# Heavy-chain substitutions in an antibody Fv against a Psychroserpens protein

The target is a T9SS type A sorting domain-containing protein from Psychroserpens.

Target sequence: MTYNGLINLLTLNSPRPIDTIEVFNMLGQRIIGVDSQNTIQNIDMSNVQSGAYIVMVSIGDQTKAIRVIKQ

Starting Fv, numbered sequentially along each chain: VH: QVQLQQSGAEVKKPGESLKISCKGSGYFFAAAFYGWVRQMPGKGLEWMGIIDGLDSETRYSPSFQGQVTISADKSISTAYMQWSSLKASDTAMYYCARAIPTIPGYSSGFSHLLIDIWGQGTMVTVSS VL: DIQMTQSPSTLSASVGDRVTITCRASQSISNYLAWYQQKPGKAPKLLIYQASTLQSGVPSRFSGSESGTEFTLTISSLQPDDFATYYCQQYDSLPQTFGQGTKLEIK

A model of the two together, with the target as the first chain:
């Protein structure tokens, strides 16, 4: 998985099609939810406040968590 | 309210074990890191080590490597520090502290972590 | 390890004075420098990070600056609430290290 938060765009790249992406803020609130069928999925972060976020990525029955920092 | 609540003061004898806790509330525990800082009576602050709240990876100060164990249980939003055998020289105030990454983009683990919130401290007294 | 040398160890000043506390790093730490205030019996509180950025809720009389490896905390008009011990801390590399502290006493 790769992420670039420097340009207000979260790009997720996976070897298998991504089912869902959820972005949680530091309060544990889900601020973004996206259904996908793509191996590369972009998420617009331009309206997201600066700070730390947890991105939950679901692929099949697997879920992975990634920490990302928005500028 | 973002808070770190530490376990209460301890009075121990040399050679005894101890595990102290630090519970985070009011935020997503896994999003942050948890450092431990020692303050000996009348002295300054000493960074002991840190744990990643997401994956439980740890880093220790060389001065404390092998002397304490830092751990976390994210299911109950709690970080721990544990001694297997206390010494009288371990008498001190122990703070847990929340640290947040400050470098934008993909986190590279323990790079540039800013302590922004402190627990109230746990006084540990070890006397023979 | 990066040594942080803080001066002075003790500083006495009157309400209304401008006060400066200095912290010097033993090598470059870029701007990864924080300042903390600690009152007796209390946990430290973050004042400034990135050498000069004021933490939310901290009074604007506090400011920070840097020149090379030398960092300063300035209180522009000292208030009674500012009686405390101040620590600098580098967070550029592990282990993170603190200065030894400056006790600010109000006359």
């Amino acid at each position: 998985m790769t992420y670039n938060g420097l340009i207000n765009l979260l790009t997720l790249n996976s070897p298998r099609p991504i089912d869902t992406i959820e972005v949680f803020n530091m309060l544990g609130q889900r601020i973004i939810g996206v259904d996908s069928q793509n191996t590369i999925q972009n998420i617009d972060m331009s309206n997201v406040q600066s700070g730390a976020y947890i991105v939950m990525v679901s692929i099949g029955d697997q879920t992975k968590a990634i920490r990302v920092i928005k500028q | 309210q973002v808070q770190l609540q530490q376990s209460g003061a301890e009075v121990k004898k040399p050679g005894e074990s101890l595990k102290i806790s630090c519970k985070g509330s009011g935020y997503f525990f896994a999003a942050a890191f948890y450092g431990w800082v020692r303050q000996m009576p009348g002295k300054g602050l000493e960074w002991m080590g840190i744990i990643d709240g997401l994956d439980s990876e740890t880093r220790y100060s060389p001065s404390f490597q092998g002397q304490v164990t830092i751990s976390a249980d994210k299911s109950i939003s709690t970080a721990y520090m544990q001694w297997s055998s206390l010494k009288a020289s371990d008498t001190a105030m122990y703070y847990c502290a929340r640290a947040i990454p400050t470098i934008p983009g993909y986190s590279s683990g323990f790079s540039h972590l800013l302590i922004d919130i402190w627990g109230q401290g746990t006084m540990v007294t070890v006397s023979s | 390890d990066i040594q942080m040398t803080q001066s002075p160890s003790t500083l006495s000043a009157s309400v209304g004075d401008r006060v400066t506390i200095t912290c010097r790093a033993s090598q470059s730490i870029s701007n990864y420098l924080a300042w903390y205030q600690q009152k007796p019996g209390k946990a430290p509180k973050l004042l400034i990070y990135q050498a000069s950025t004021l933490q939310s809720g901290v009074p604007s009389r506090f400011s920070g600056s840097e020149s090379g490896t030398e960092f300063t905390l300035t209180i522009s008009s000292l208030q009674p609430d500012d009686f405390a011990t101040y620590y600098c801390q580098q967070y550029d590399s592990l282990p993170q290290t603190f200065g030894q502290g400056t006790k600010l006493e109000i006359k």

None of these binders has been made or tested, so all structures and binding effects are predictions.

## 1. Heavy Pro104

There is reason to expect that changing heavy proline 104 to leucine weakens binding. In the starting design, this CDR-H3 proline rests against target Gln71, while the variant has no reliable bound model. Proline restricts the backbone, so it may hold the loop in a shape that leucine cannot maintain.

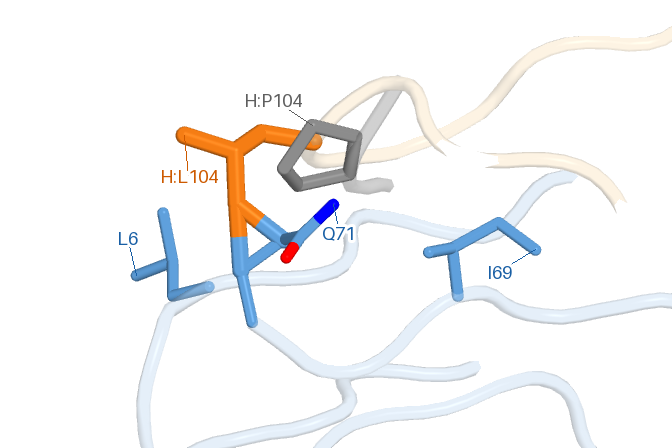
Heavy proline 104 to leucine near target Leu6, Ile69 and Gln71, with the old side chain gray, the new one orange and target residues blue. Dashes in these pictures mark polar contacts in a single prediction; the description keeps to bonds found in a majority of the models.

## 2. Heavy Gly53 and Leu54

After changing heavy glycine 53 to lysine and leucine 54 to isoleucine, the Fv is predicted to bind more loosely. In CDR-H2, Gly53 grazes target Arg67, and Leu54 lies against target Ile54, Ala65 and Arg67. The variant cannot be placed with confidence. Lysine might repel the arginine, or isoleucine's branching might spoil the fit.

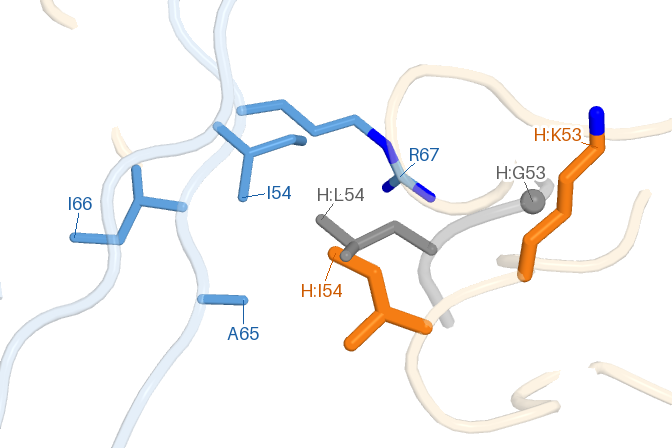
Heavy glycine 53 to lysine and leucine 54 to isoleucine, with target Ile54, Ala65, Ile66 and Arg67.

## 3. Heavy Pro101

Summary for heavy proline 101 to glycine: a predicted setback. The proline ring contacts target Arg67 and Ile69, and without it the binding geometry becomes uncertain. Glycine removes that packing surface and frees the CDR-H3 backbone, and both effects plausibly hurt.

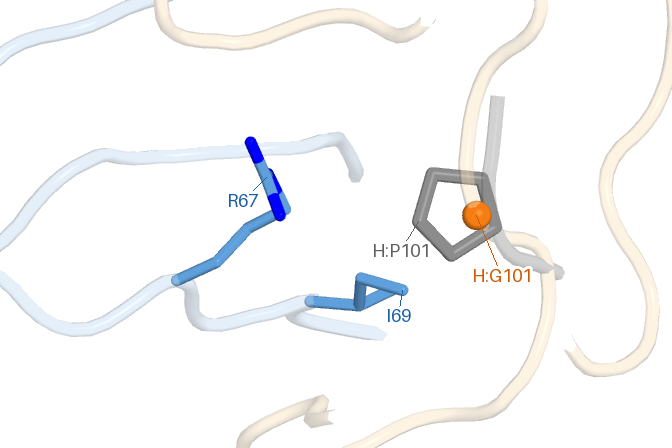
Heavy proline 101 to glycine, with target Arg67 and Ile69.

## 4. Heavy Gly26 and Phe28

Changing heavy glycine 26 to arginine and phenylalanine 28 to tryptophan is expected to make binding neither stronger nor weaker. Heavy position 26 only brushes target Leu27 either way. Phe28, in CDR-H1, sits against target Phe24, Met26, Gly28 and Ile54. Tryptophan keeps all but the Met26 packing and preserves the backbone-to-backbone hydrogen bond with that residue. The larger ring seems tolerated without adding anything, and the starting design remains the current lead.

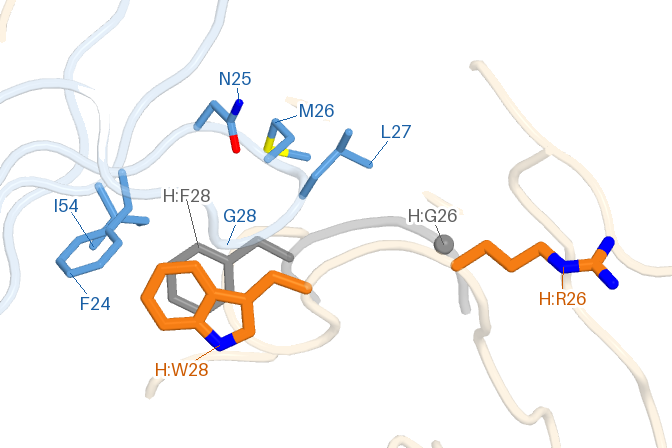
Heavy glycine 26 to arginine and phenylalanine 28 to tryptophan, with target Phe24, Met26, Leu27, Gly28 and Ile54.

## 5. Heavy Leu54 and Gly105

With heavy leucine 54 changed to glutamine and glycine 105 to isoleucine, the modelled binding is looser. No dependable complex emerges. Glutamine would put a polar amide on the largely nonpolar patch at target Ile54 and Ala65. Heavy Gly105 hydrogen-bonds backbone to backbone with target Ile69, an approach that a branched side chain could obstruct. Either substitution could be responsible.

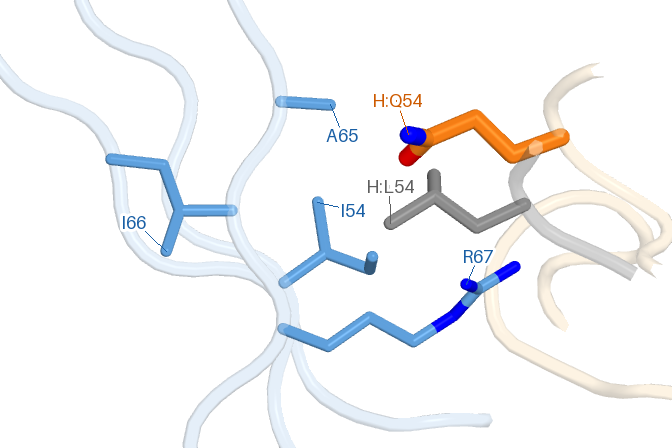
Heavy leucine 54 to glutamine, with target Ile54, Ala65, Ile66 and Arg67.

## 6. Heavy Gly53 and Gly105

The prediction for heavy glycine 53 to tyrosine with glycine 105 to leucine is a setback. These glycines lie beside target Arg67 and Ile69 respectively, and the variant has no trustworthy placement. Bulky side chains may crowd the target strand or distort their own loops.

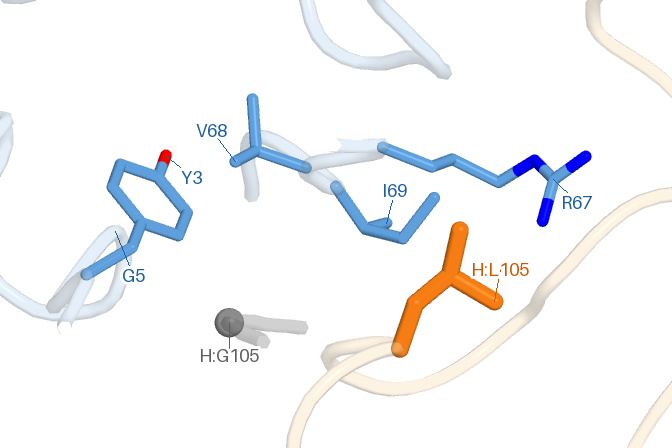
Heavy glycine 105 to leucine, overlaid on the earlier design's pose near target Tyr3, Gly5, Arg67, Val68 and Ile69.

## 7. Heavy Phe28

There is reason to expect that changing heavy phenylalanine 28 to methionine strengthens binding. Methionine retains the packing with target Phe24, Met26 and Ile54 and the backbone bond to Met26, losing only target Gly28. No new contact explains the gain, though a flexible hydrophobic chain may settle into this patch more comfortably than a ring. This variant becomes the current lead.

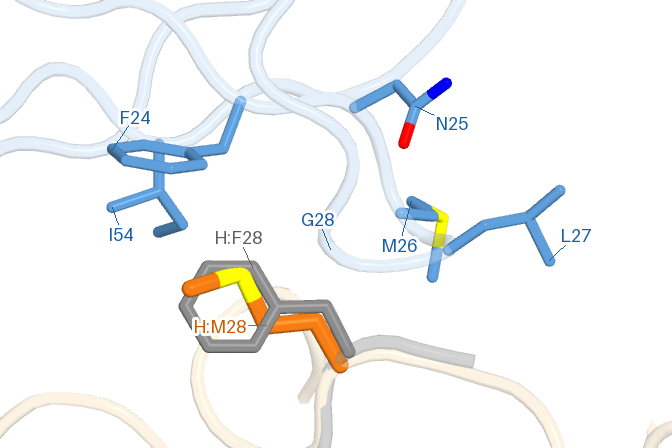
Heavy phenylalanine 28 to methionine, with target Phe24, Met26, Gly28 and Ile54.

## 8. Heavy Tyr27 and Gly105

After changing heavy tyrosine 27 to leucine and glycine 105 to arginine, the Fv is predicted to bind more loosely than the current lead. Tyr27 leans on target Met26 and Gly105 bonds to the backbone of target Ile69, but the variant's contacts cannot be modelled reliably. Every replacement of Gly105 has fared poorly, suggesting little room there, although each came with a second substitution.

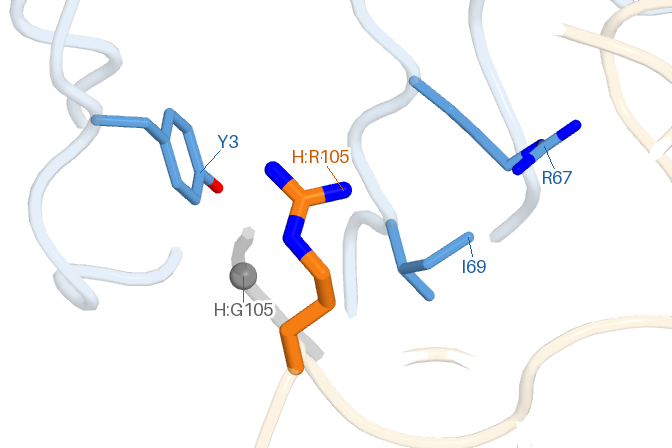
Heavy glycine 105 to arginine, overlaid on the earlier design's pose near target Tyr3, Arg67 and Ile69.

## 9. Heavy Met28 and Tyr106

Summary for heavy methionine 28 to asparagine with tyrosine 106 to proline: a predicted step backward. No convincing bound structure results. Asparagine is short and polar for the patch around target Phe24 and Ile54. Proline removes the ring that now meets target Tyr3 and may also bend CDR-H3.

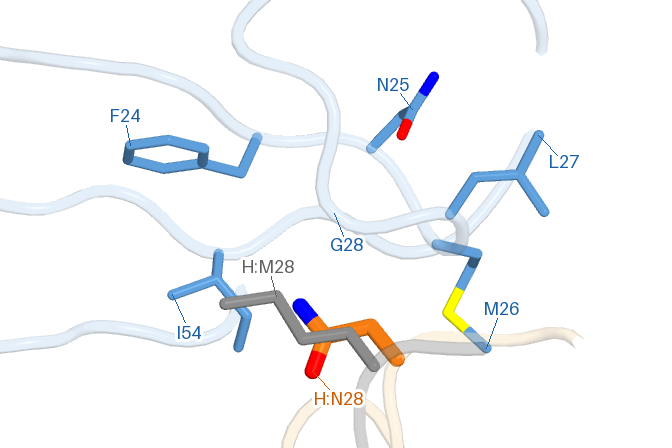
Heavy methionine 28 to asparagine, with target Phe24, Met26 and Ile54.

## 10. Heavy Gly26 and Tyr106

Changing heavy glycine 26 to isoleucine and tyrosine 106 to asparagine is expected to weaken binding. The variant's position on the target is unresolved. Heavy position 26 only skims target Leu27 and accepted arginine earlier, so losing the ring against target Tyr3 is the likelier cause, though isoleucine could also strain CDR-H1.

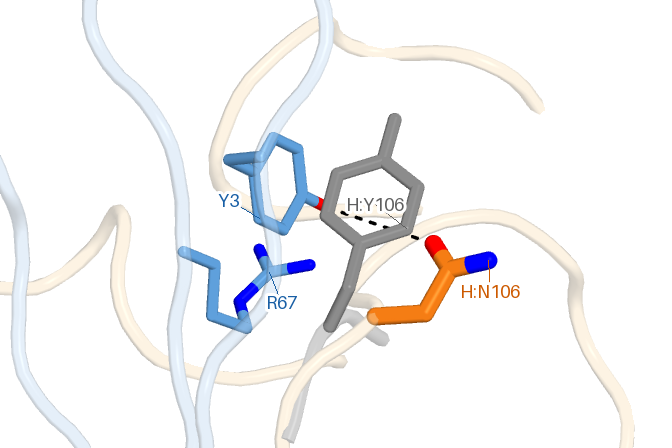
Heavy tyrosine 106 to asparagine, with target Tyr3 and Arg67.

## 11. Heavy Ala31 and Ser111

After changing heavy alanine 31 to valine and serine 111 to aspartate, the Fv is predicted to bind tighter. Like alanine, valine contacts target Met26 and Ile54 and hydrogen-bonds through its backbone to target Arg67. Heavy position 111 has no persistent target contact in either form, while heavy Tyr27 and Met28 lose their packing on target Met26. Valine may fill its space better, but the contacts do not establish why the pair helps. Both substitutions enter the current lead.

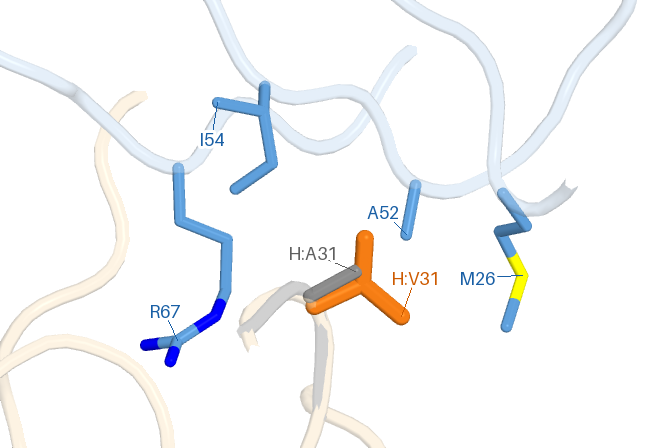
Heavy alanine 31 to valine, with target Met26, Ala52, Ile54 and Arg67.

## 12. Heavy Ala32 and Tyr106

For heavy alanine 32 to tyrosine with tyrosine 106 to tryptophan, the computed result is a setback. Heavy position 32 still only grazes target Arg67, and now Met26 too. Tryptophan keeps target Tyr3 but trades Ile66 for Asn4. Heavy Val31 and Ile100 gain target Ala52, and packing on target Met26 passes from heavy Val31 to Met28. The larger side chains apparently rearrange the interface without improving its fit.

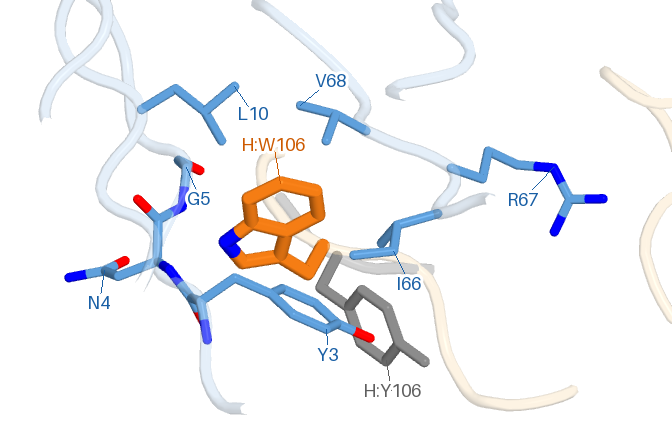
Heavy tyrosine 106 to tryptophan, with target Tyr3, Asn4, Ile66 and Arg67.

## 13. Heavy Ala30 and Phe110

There is reason to expect stronger binding from changing heavy alanine 30 to isoleucine and phenylalanine 110 to arginine. Isoleucine keeps the backbone bond to target Arg67 and adds packing against target Ile54. Heavy Val31 also reaches target Ala52, and heavy Ile100 reaches target Met26. Neither residue at heavy 110 engages the target steadily. Fuller hydrophobic coverage is a plausible explanation, though an indirect effect of the arginine is possible. The pair is carried forward.

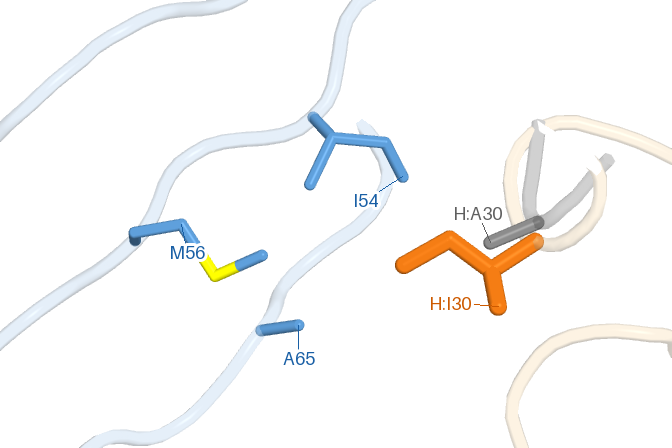
Heavy alanine 30 to isoleucine, with target Ile54, Met56 and Ala65.

## 14. Heavy Ile100 and Ile103

With heavy isoleucine 100 changed to threonine and isoleucine 103 to arginine, the Fv is expected to bind more loosely. Threonine still meets target Met26, and arginine, like isoleucine, makes only glancing contact with target Ile69. Unchanged contacts leave the loss unexplained, but both substitutions put polar groups beside nonpolar side chains.

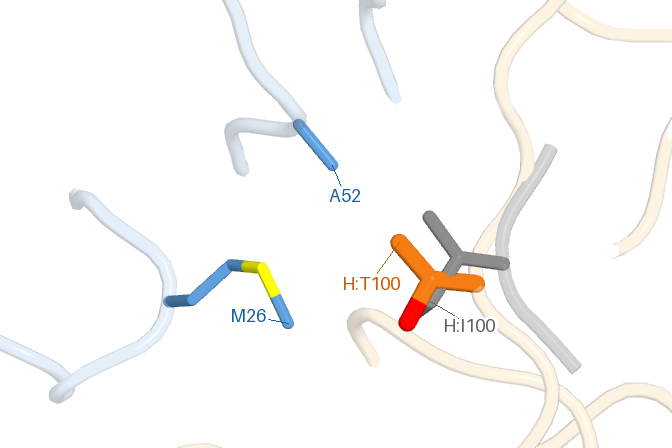
Heavy isoleucine 100 to threonine, with target Met26 and Ala52.

## 15. Heavy Phe33 and His112

Summary for heavy phenylalanine 33 to leucine with histidine 112 to glycine: a predicted improvement. Phenylalanine packs against target Arg67, whereas leucine hardly reaches it. Heavy position 112 has no lasting target contact before or after. Heavy Ala32 gains a backbone hydrogen bond to target Arg67 and heavy Pro104 meets target Gly5, while the bond from heavy Gly105 to target Ile69 disappears. Either smaller residue might let the loops reseat. Both are kept.

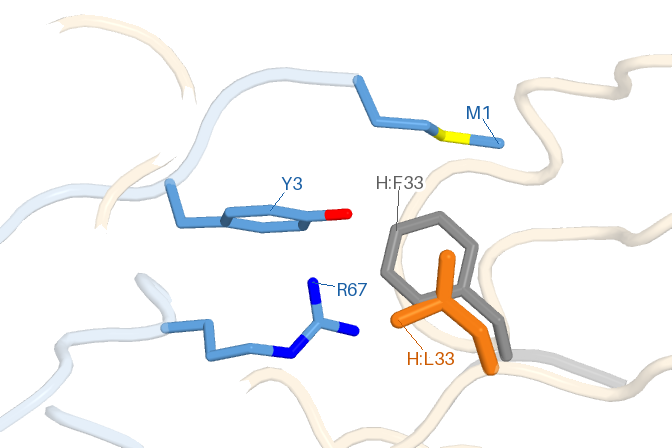
Heavy phenylalanine 33 to leucine, with target Met1, Tyr3 and Arg67.

## The best design

That last variant is the best overall, with a confidently modelled interface and predicted binding far better than the start. It carries heavy Met28, Ile30, Val31, Leu33, Arg110, Asp111 and Gly112, and its light chain is unchanged.

Final sequence: VH: QVQLQQSGAEVKKPGESLKISCKGSGYMFIVALYGWVRQMPGKGLEWMGIIDGLDSETRYSPSFQGQVTISADKSISTAYMQWSSLKASDTAMYYCARAIPTIPGYSSGRDGLLIDIWGQGTMVTVSS VL: DIQMTQSPSTLSASVGDRVTITCRASQSISNYLAWYQQKPGKAPKLLIYQASTLQSGVPSRFSGSESGTEFTLTISSLQPDDFATYYCQQYDSLPQTFGQGTKLEIK

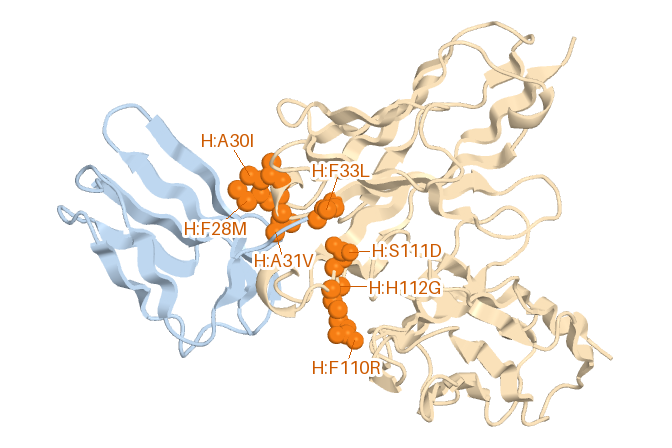
The final complex, with the target pale blue, the binder pale orange and side chains that differ from the start as orange spheres.

## What this target wants

The predictions favor nonpolar, nonaromatic side chains over the target surface formed by Phe24, Met26, Ala52 and Ile54. Methionine at heavy 28 has the clearest support, since it was changed alone. Heavy Ile30 and Val31 arrived in favorable pairs, and heavy Ile100 also covers target Met26.

Target Arg67 is the polar anchor. It takes backbone hydrogen bonds from heavy 30, 31 and 32 and a salt bridge from heavy Asp52, which was never varied. Heavy Leu54 packs alongside it.

In CDR-H3, the models favor keeping Pro101 and Pro104 near target Ile69 and Gln71, and Tyr106 against target Tyr3. They argue against replacing either proline and, less firmly because the substitutions were paired, against bulk at heavy 32, 53 or 105 and polar side chains at heavy 28, 54, 100 or 103.